# Mutating a minibinder against UPF0125 protein HNQ86_000691

The target is UPF0125 protein HNQ86_000691, from Pseudomonadota.

Target sequence: MAESISVQVAYAAPDSVYLRDLRLPAGATVADALQACDLGQVLPALDVSALPVGIFSRKVGHDHRLRDGDRVELYRPLQLDPMQARRRRARGQDD

Starting binder: MKEIREKQREEADELLREYLIMLNSLAILIPHDIAEGRLGSARRNYERISRLAKLFVELEEAFEEPDSEKAQKRRERLIKEIEREINGQ

Here is the predicted structure of the unmutated complex.
Amino acid sequence: MAESISVQVAYAAPDSVYLRDLRLPAGATVADALQACDLGQVLPALDVSALPVGIFSRKVGHDHRLRDGDRVELYRPLQLDPMQARRRRARGQDD
Amino acid sequence: MKEIREKQREEADELLREYLIMLNSLAILIPHDIAEGRLGSARRNYERISRLAKLFVELEEAFEEPDSEKAQKRRERLIKEIEREINGQ
């Protein structure tokens, strides 16, 4: 079993885009990729382990096993949950 | 009591929240992929995001109809299809 997989880690915010290529052992998980990259040093205010992630718009867990060519896409938390307004209106509104 | 419709509304709202979280980041990442020539990455994301947008609109239209067994089945089918798209395969 010679080789590793090539994956990417991406985090996009309005003022910057972080994108790094990584080589990891075959069988590595999303969590392994996040530990191997330097995103936590670049953005120390982020709790990277708590962020939701996807692979090309498919939501996955941090325990998801990566394949060669995967890109782990970290999603920013919402500052304001727009669904809160709908829930409050539906709860207080007569049908 | 309209328990099924209320449960479907909660499921739909949670799925929409997951979609909005993805869009919050991908709205920046997809144009960046395009500008950097990562066209395969951009296409994979844009196609899934577009399909999800259509499904959410259809689901909201199904919630606008009077509650019935037929409407509940339509919403259930759409919810399952959205779940499949978000979670893959």

All structures and mutation effects here come from computation, not from experiment.

## Ala35→Arg + Arg84→Lys

May I ask whether these mutations are bad news for the binder? Neither good nor bad: predicted binding is about the same. Neither position holds a steady target contact before or after. Binder Glu60 loses its salt bridge to target Arg86, apparently at little cost. The starting design remains the current lead.

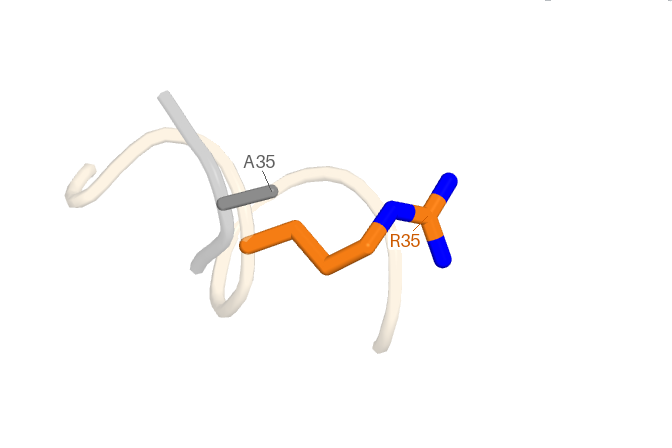
Ala35→Arg, with the old side chain gray and the new one orange; target residues, blue in close-ups, are too distant to appear. Only one of the repeated predictions is pictured each time, with dashes for its possible hydrogen bonds; the text counts only contacts that most of the models share.

## Met22→Gln + Leu29→Gln + Glu60→Gln

Does this variant gain or lose affinity? It is predicted to lose a great deal. In the current lead, Met22 rests against target Ser57 and Tyr75, Leu29 against target Ala10, Arg71 and Glu73, and Glu60 pairs with target Arg86. The variant cannot be placed reliably, plausibly because polar glutamines replace hydrophobic packing residues.

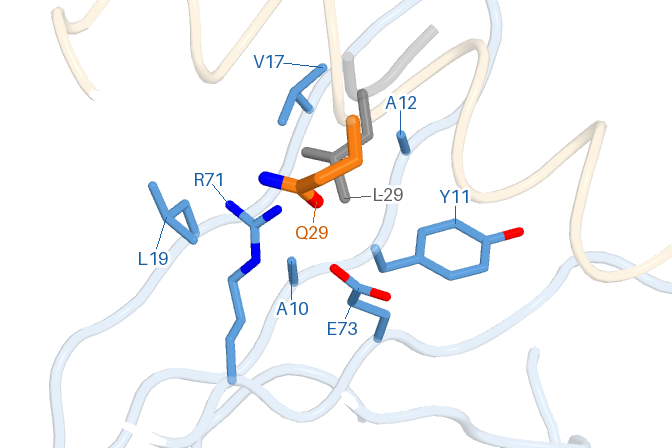
Leu29→Gln, overlaid on the earlier pose, near target Ala10, Ala12, Arg71 and Glu73.

## Asp33→Ser + Gln89→Tyr

Can I order this pair without worrying about losing binding? No, binding is expected to drop. Asp33's salt bridge to target Arg71 becomes a hydrogen bond from neutral serine, and binder Arg38 leaves target Leu19. Gln89 only grazes target Arg58 and tyrosine finds no steady partner, so the lost charge pair seems the likelier cause.

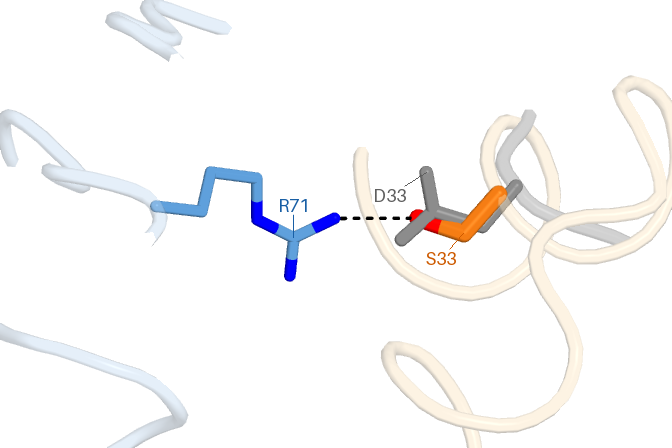
Asp33→Ser beside target Arg71.

## Asn45→Glu + Ile86→Leu

Does this variant enhance binding? No, it reduces predicted binding. Asn45 hydrogen-bonds to target Ser57 and Glu73. Glutamate gains a salt bridge to target Arg71 but brings negative charge beside Glu73, and binder Leu29 loses its packing on both. Leu86 keeps the backbone hydrogen bond to target Lys59. Neither mutation can be blamed alone.

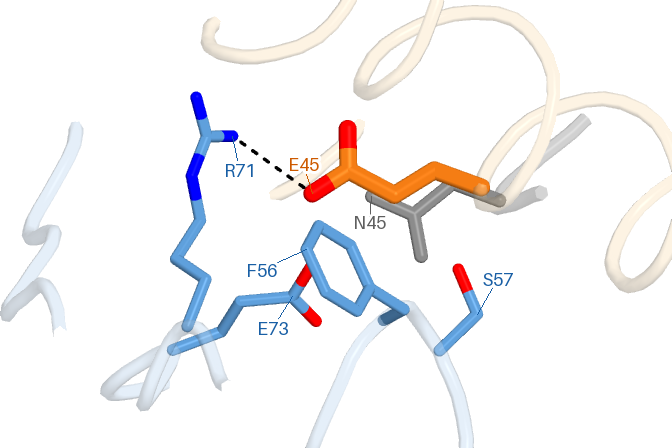
Asn45→Glu among target Phe56, Ser57, Arg71 and Glu73.

## Leu20→Val + Met22→Trp

What's the verdict on this pair? Very unfavourable, with far weaker predicted binding and no dependable pose. Valine may fall short of target Pro82, which Leu20 touches, while rigid tryptophan may not fit where flexible Met22 meets target Ser57 and Tyr75.

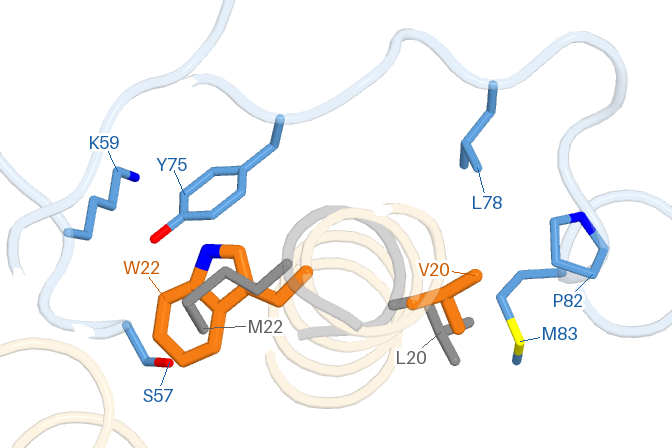
Leu20→Val + Met22→Trp with target Ser57, Tyr75 and Pro82.

## Asp13→Ile + Arg44→Val

Might these mutations be bad news for binding? Yes, the prediction is weaker binding. Asp13 lies against target Met83 and forms a salt bridge with target Arg86; isoleucine does neither, and binder Leu16 also loses Met83. Val44 keeps arginine's contact with target Phe56, which points toward position 13 as the problem.

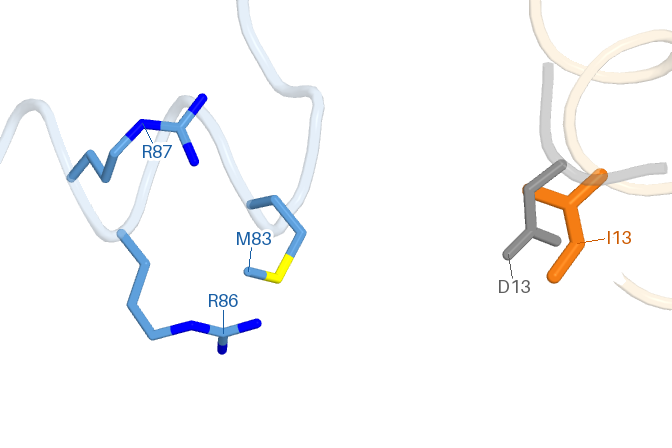
Asp13→Ile near target Met83, Arg86 and Arg87.

## Arg44→Lys + Asn45→His

Is affinity gained or lost against the current lead? It is predicted to fall, and the binder's placement becomes uncertain. Both original residues touch target Phe56. Lysine preserves the charge, so a reasonable suspect is histidine, whose ring may not reproduce Asn45's hydrogen bonds to target Ser57 and Glu73.

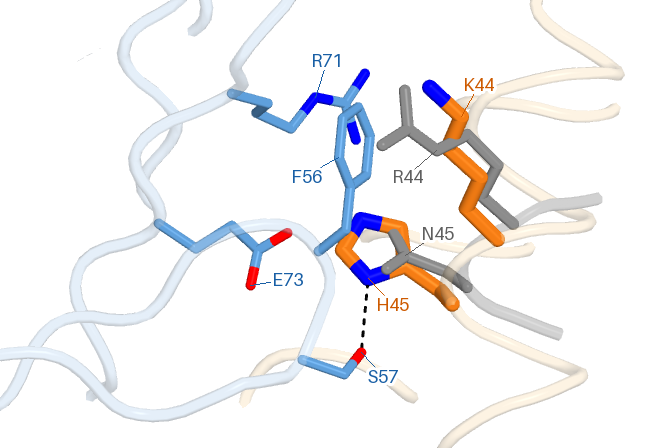
Arg44→Lys + Asn45→His with target Phe56, Ser57, Arg71 and Glu73.

## Arg17→Asp + Asn45→Glu

Is this variant safe to order? No, computed binding drops sharply, leaving no trustworthy pose. Arg17 forms a salt bridge with target Asp81, so aspartate would turn attraction into repulsion. Glu45 may add to the trouble beside target Glu73.

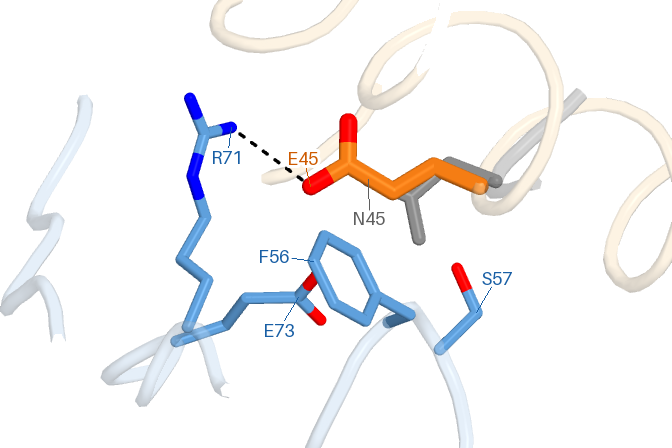
Asn45→Glu near target Phe56, Ser57, Arg71 and Glu73.

## Arg44→Lys + Asn45→Glu

Does this combination enhance binding? No, predicted binding is essentially unaltered. Lys44 stays on target Phe56, while Glu45 again pairs with target Arg71 close to target Glu73. Alongside Lys44, then, glutamate does better than histidine. The earlier Glu45 losses may owe something to the accompanying mutations, or lysine may compensate here.

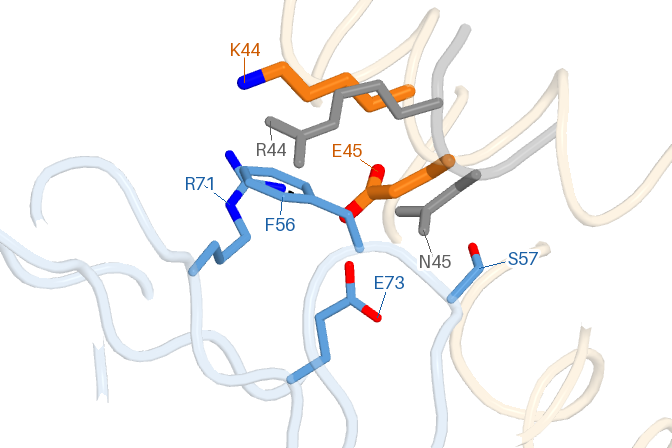
Arg44→Lys + Asn45→Glu beside target Phe56, Ser57, Arg71 and Glu73.

## Asn24→Gly + His32→Arg

What's the verdict here? Unfavourable, with weaker modelled binding. Glycine gives up Asn24's hydrogen bonds to target Arg76 and its packing on target Leu78, and may also loosen the helix. Arg32 retains histidine's contact with target Val17.

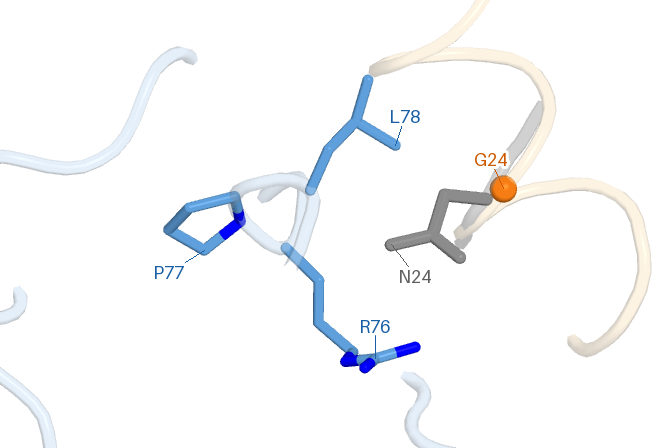
Asn24→Gly with target Arg76, Pro77 and Leu78.

## Leu16→Ile + Met22→Trp

May I ask if this pair is bad news? Yes, predicted binding is far weaker, with no reliable pose. Leu16 normally touches target Met83, and β-branched isoleucine suits helices less well. Both Trp22 variants fare very poorly, suggesting crowding at target Ser57 and Tyr75, though neither isolates that mutation.

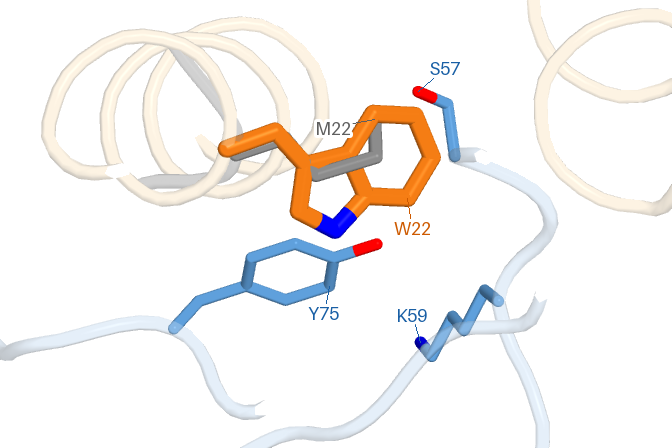
Met22→Trp near target Ser57, Lys59 and Tyr75.

## Glu36→Lys + Ala62→Val + Arg74→Glu

Does this trio gain or lose affinity? It gains predicted affinity and becomes the current lead. The mutations lie on the binder's first, second and third helices respectively, and none steadily touches the target before or after. The contacts do not explain the gain.

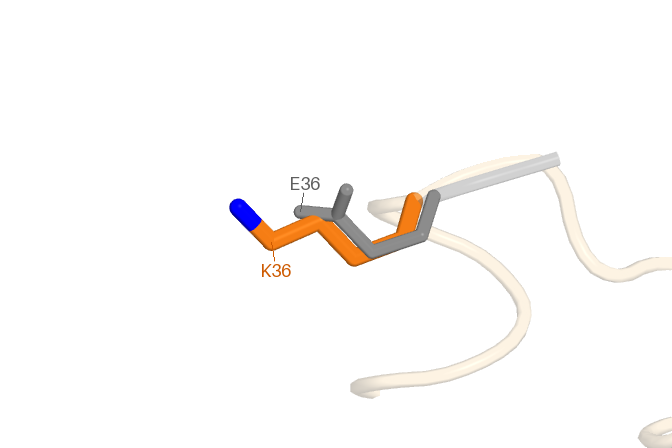
Glu36→Lys, with no target residue near enough to draw.

## Ile28→Leu + Leu29→Trp

Can I order this without risking binding? No, a large drop is predicted, and the pose is unresolved. Ile28 fits against target Ala12, Ala13 and Pro14, and Leu29 against target Ala10, Ala12, Arg71 and Glu73. Changing the branching and adding a bulky ring probably spoils a close fit.

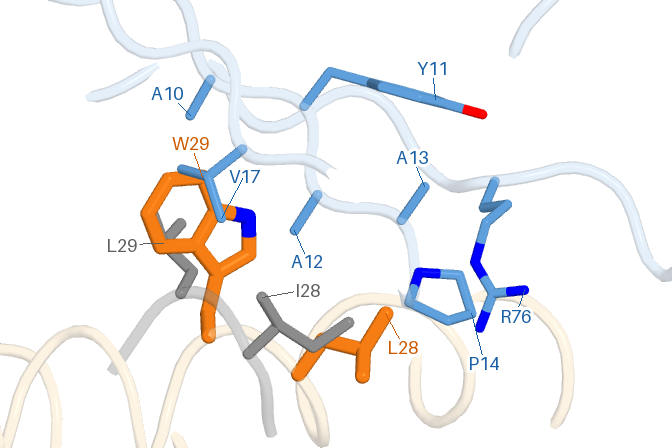
Ile28→Leu + Leu29→Trp with target Ala10, Ala12, Ala13 and Pro14.

## Leu26→Ala + Arg84→Lys

Does this variant enhance binding? Yes, predicted binding improves, and both mutations are carried forward. Leu26 leans on target Ser57 and Tyr75, whereas alanine only brushes Ser57. Binder Glu18 gains packing on target Lys59, while binder Asn24 loses its hydrogen bonds to target Arg76.

Lys84 makes no steady contact and appears in an earlier neutral variant. Alanine is therefore the likelier contributor, perhaps by giving the helix room to settle.

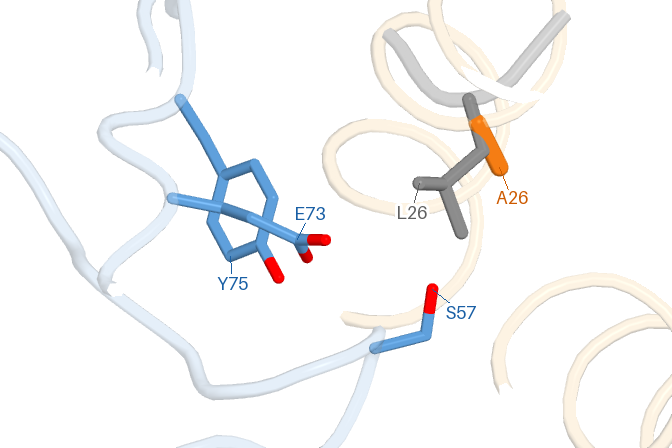
Leu26→Ala beside target Ser57, Glu73 and Tyr75.

## Leu29→Ala + Ile86→Lys + Asn87→Ser

What's the verdict on this trio? Strongly unfavourable: computed binding is far weaker, and no convincing pose emerges. Alanine probably leaves a gap where Leu29 covers target Ala10, Ala12 and Glu73. Replacing Ile86, which touches target Lys59, may also matter; Asn87 only skims the target.

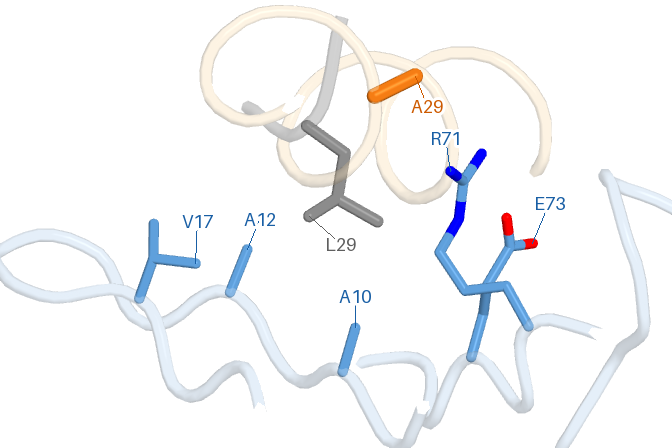
Leu29→Ala near target Ala10, Ala12 and Glu73.

## Ile21→Trp + Leu29→Phe

Are these aromatics bad news for binding? Yes, predicted binding is much weaker. Trp21 keeps target Pro52 and Tyr75 but trades Leu78 for Pro77. Phe29 leaves target Glu73 and reaches Val17 and Arg71. Meanwhile binder Ile28 loses target Ala13 and Pro14, and binder His32 shifts from target Val17 to Leu19, suggesting that the rings displace their neighbours.

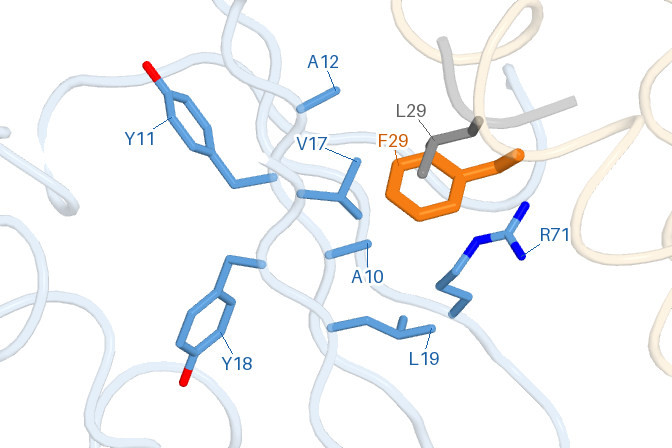
Leu29→Phe among target Ala10, Ala12, Val17 and Arg71.

## Asn24→Glu + Val57→Ile

Does this variant gain or lose affinity? It is predicted to gain, and becomes the current lead. By now Asn24 makes only glancing contact with target Arg76 and Leu78. The longer, negative glutamate lies against Arg76 and forms a salt bridge, and binder Arg17 adds packing on target Asp81. Binder position 57 has no steady target contact either way, so the new charge pair is the likelier explanation.

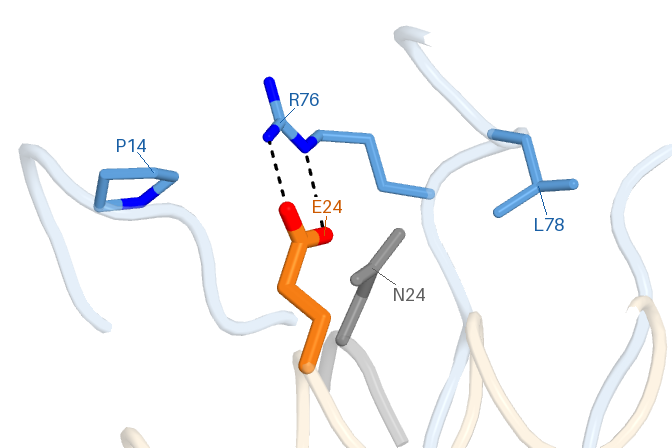
Asn24→Glu with target Pro14, Arg76 and Leu78.

## Lys2→Glu + Ser41→Ala

Can I order this pair without losing binding? Yes, binding is expected to hold steady, though the mutations are not kept. Ala41 touches target Phe56 as serine does, suggesting the hydroxyl is dispensable. Lys2's faint contact with target Gln93 disappears, as does binder Arg17's packing on target Asp81.

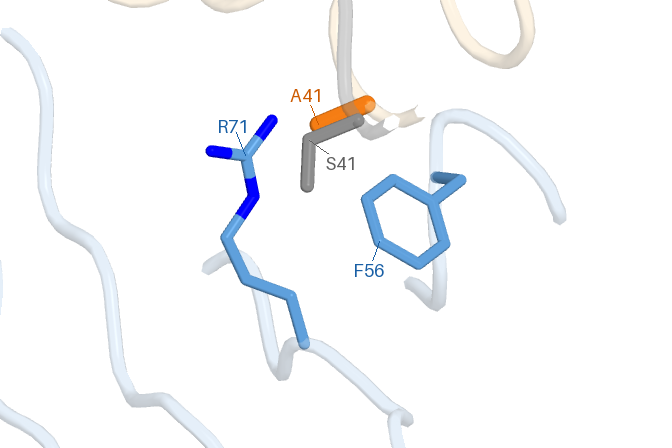
Ser41→Ala near target Phe56 and Arg71.

## Glu3→Tyr + Leu20→Met

Does this variant enhance binding? No, predicted binding is about the same, and the current lead stands. Methionine, also hydrophobic, preserves Leu20's contacts with target Leu78 and Pro82. Position 3 has no steady target partner with either side chain.

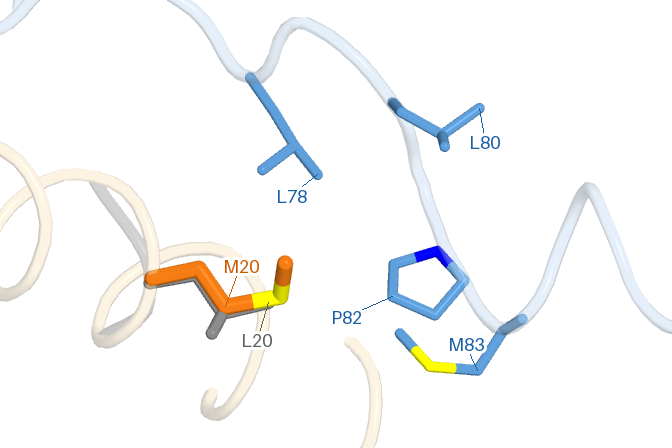
Leu20→Met with target Leu78, Leu80, Pro82 and Met83.

## What this target wants from a binder

The best design carries Asn24→Glu + Leu26→Ala + Glu36→Lys + Val57→Ile + Ala62→Val + Arg74→Glu + Arg84→Lys. Its predicted binding is far better than the starting design's, and its interface is modelled with confidence.

Final binder: MKEIREKQREEADELLREYLIMLESAAILIPHDIAKGRLGSARRNYERISRLAKLFIELEEVFEEPDSEKAQKERERLIKEIEKEINGQ

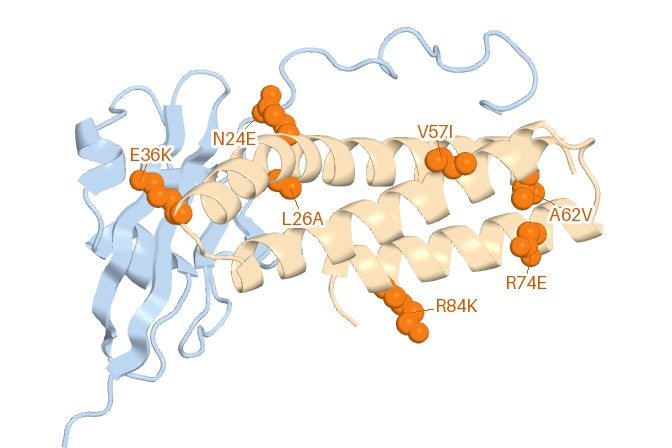
The final complex, with the target pale blue, the binder pale orange and mutated side chains as orange spheres.

The predictions favor medium-sized hydrophobic side chains along the binder's first helix: Ile21 and Met22 around target Tyr75, and Ile28 and Leu29 over the patch around target Ala12. Leucine or methionine serves at position 20, and small alanine appears to suit position 26.

Around that core, they favor complementary charges. Binder Asp13, Glu18, Glu24 and Asp33 pair with target Arg86, Lys59, Arg76 and Arg71 respectively, and binder Arg17 pairs with target Asp81. On the second helix, positions 41, 44 and 45 cover target Phe56 and allow some variation, with Asn45 hydrogen-bonding to target Glu73.

Because the mutations come in groups, individual preferences remain inferences. Still, the predictions argue against aromatics at binder positions 21, 22 and 29, small or polar replacements for Leu29, glycine at 24, histidine at 45, and removing or reversing the charges at 13, 17 and 33.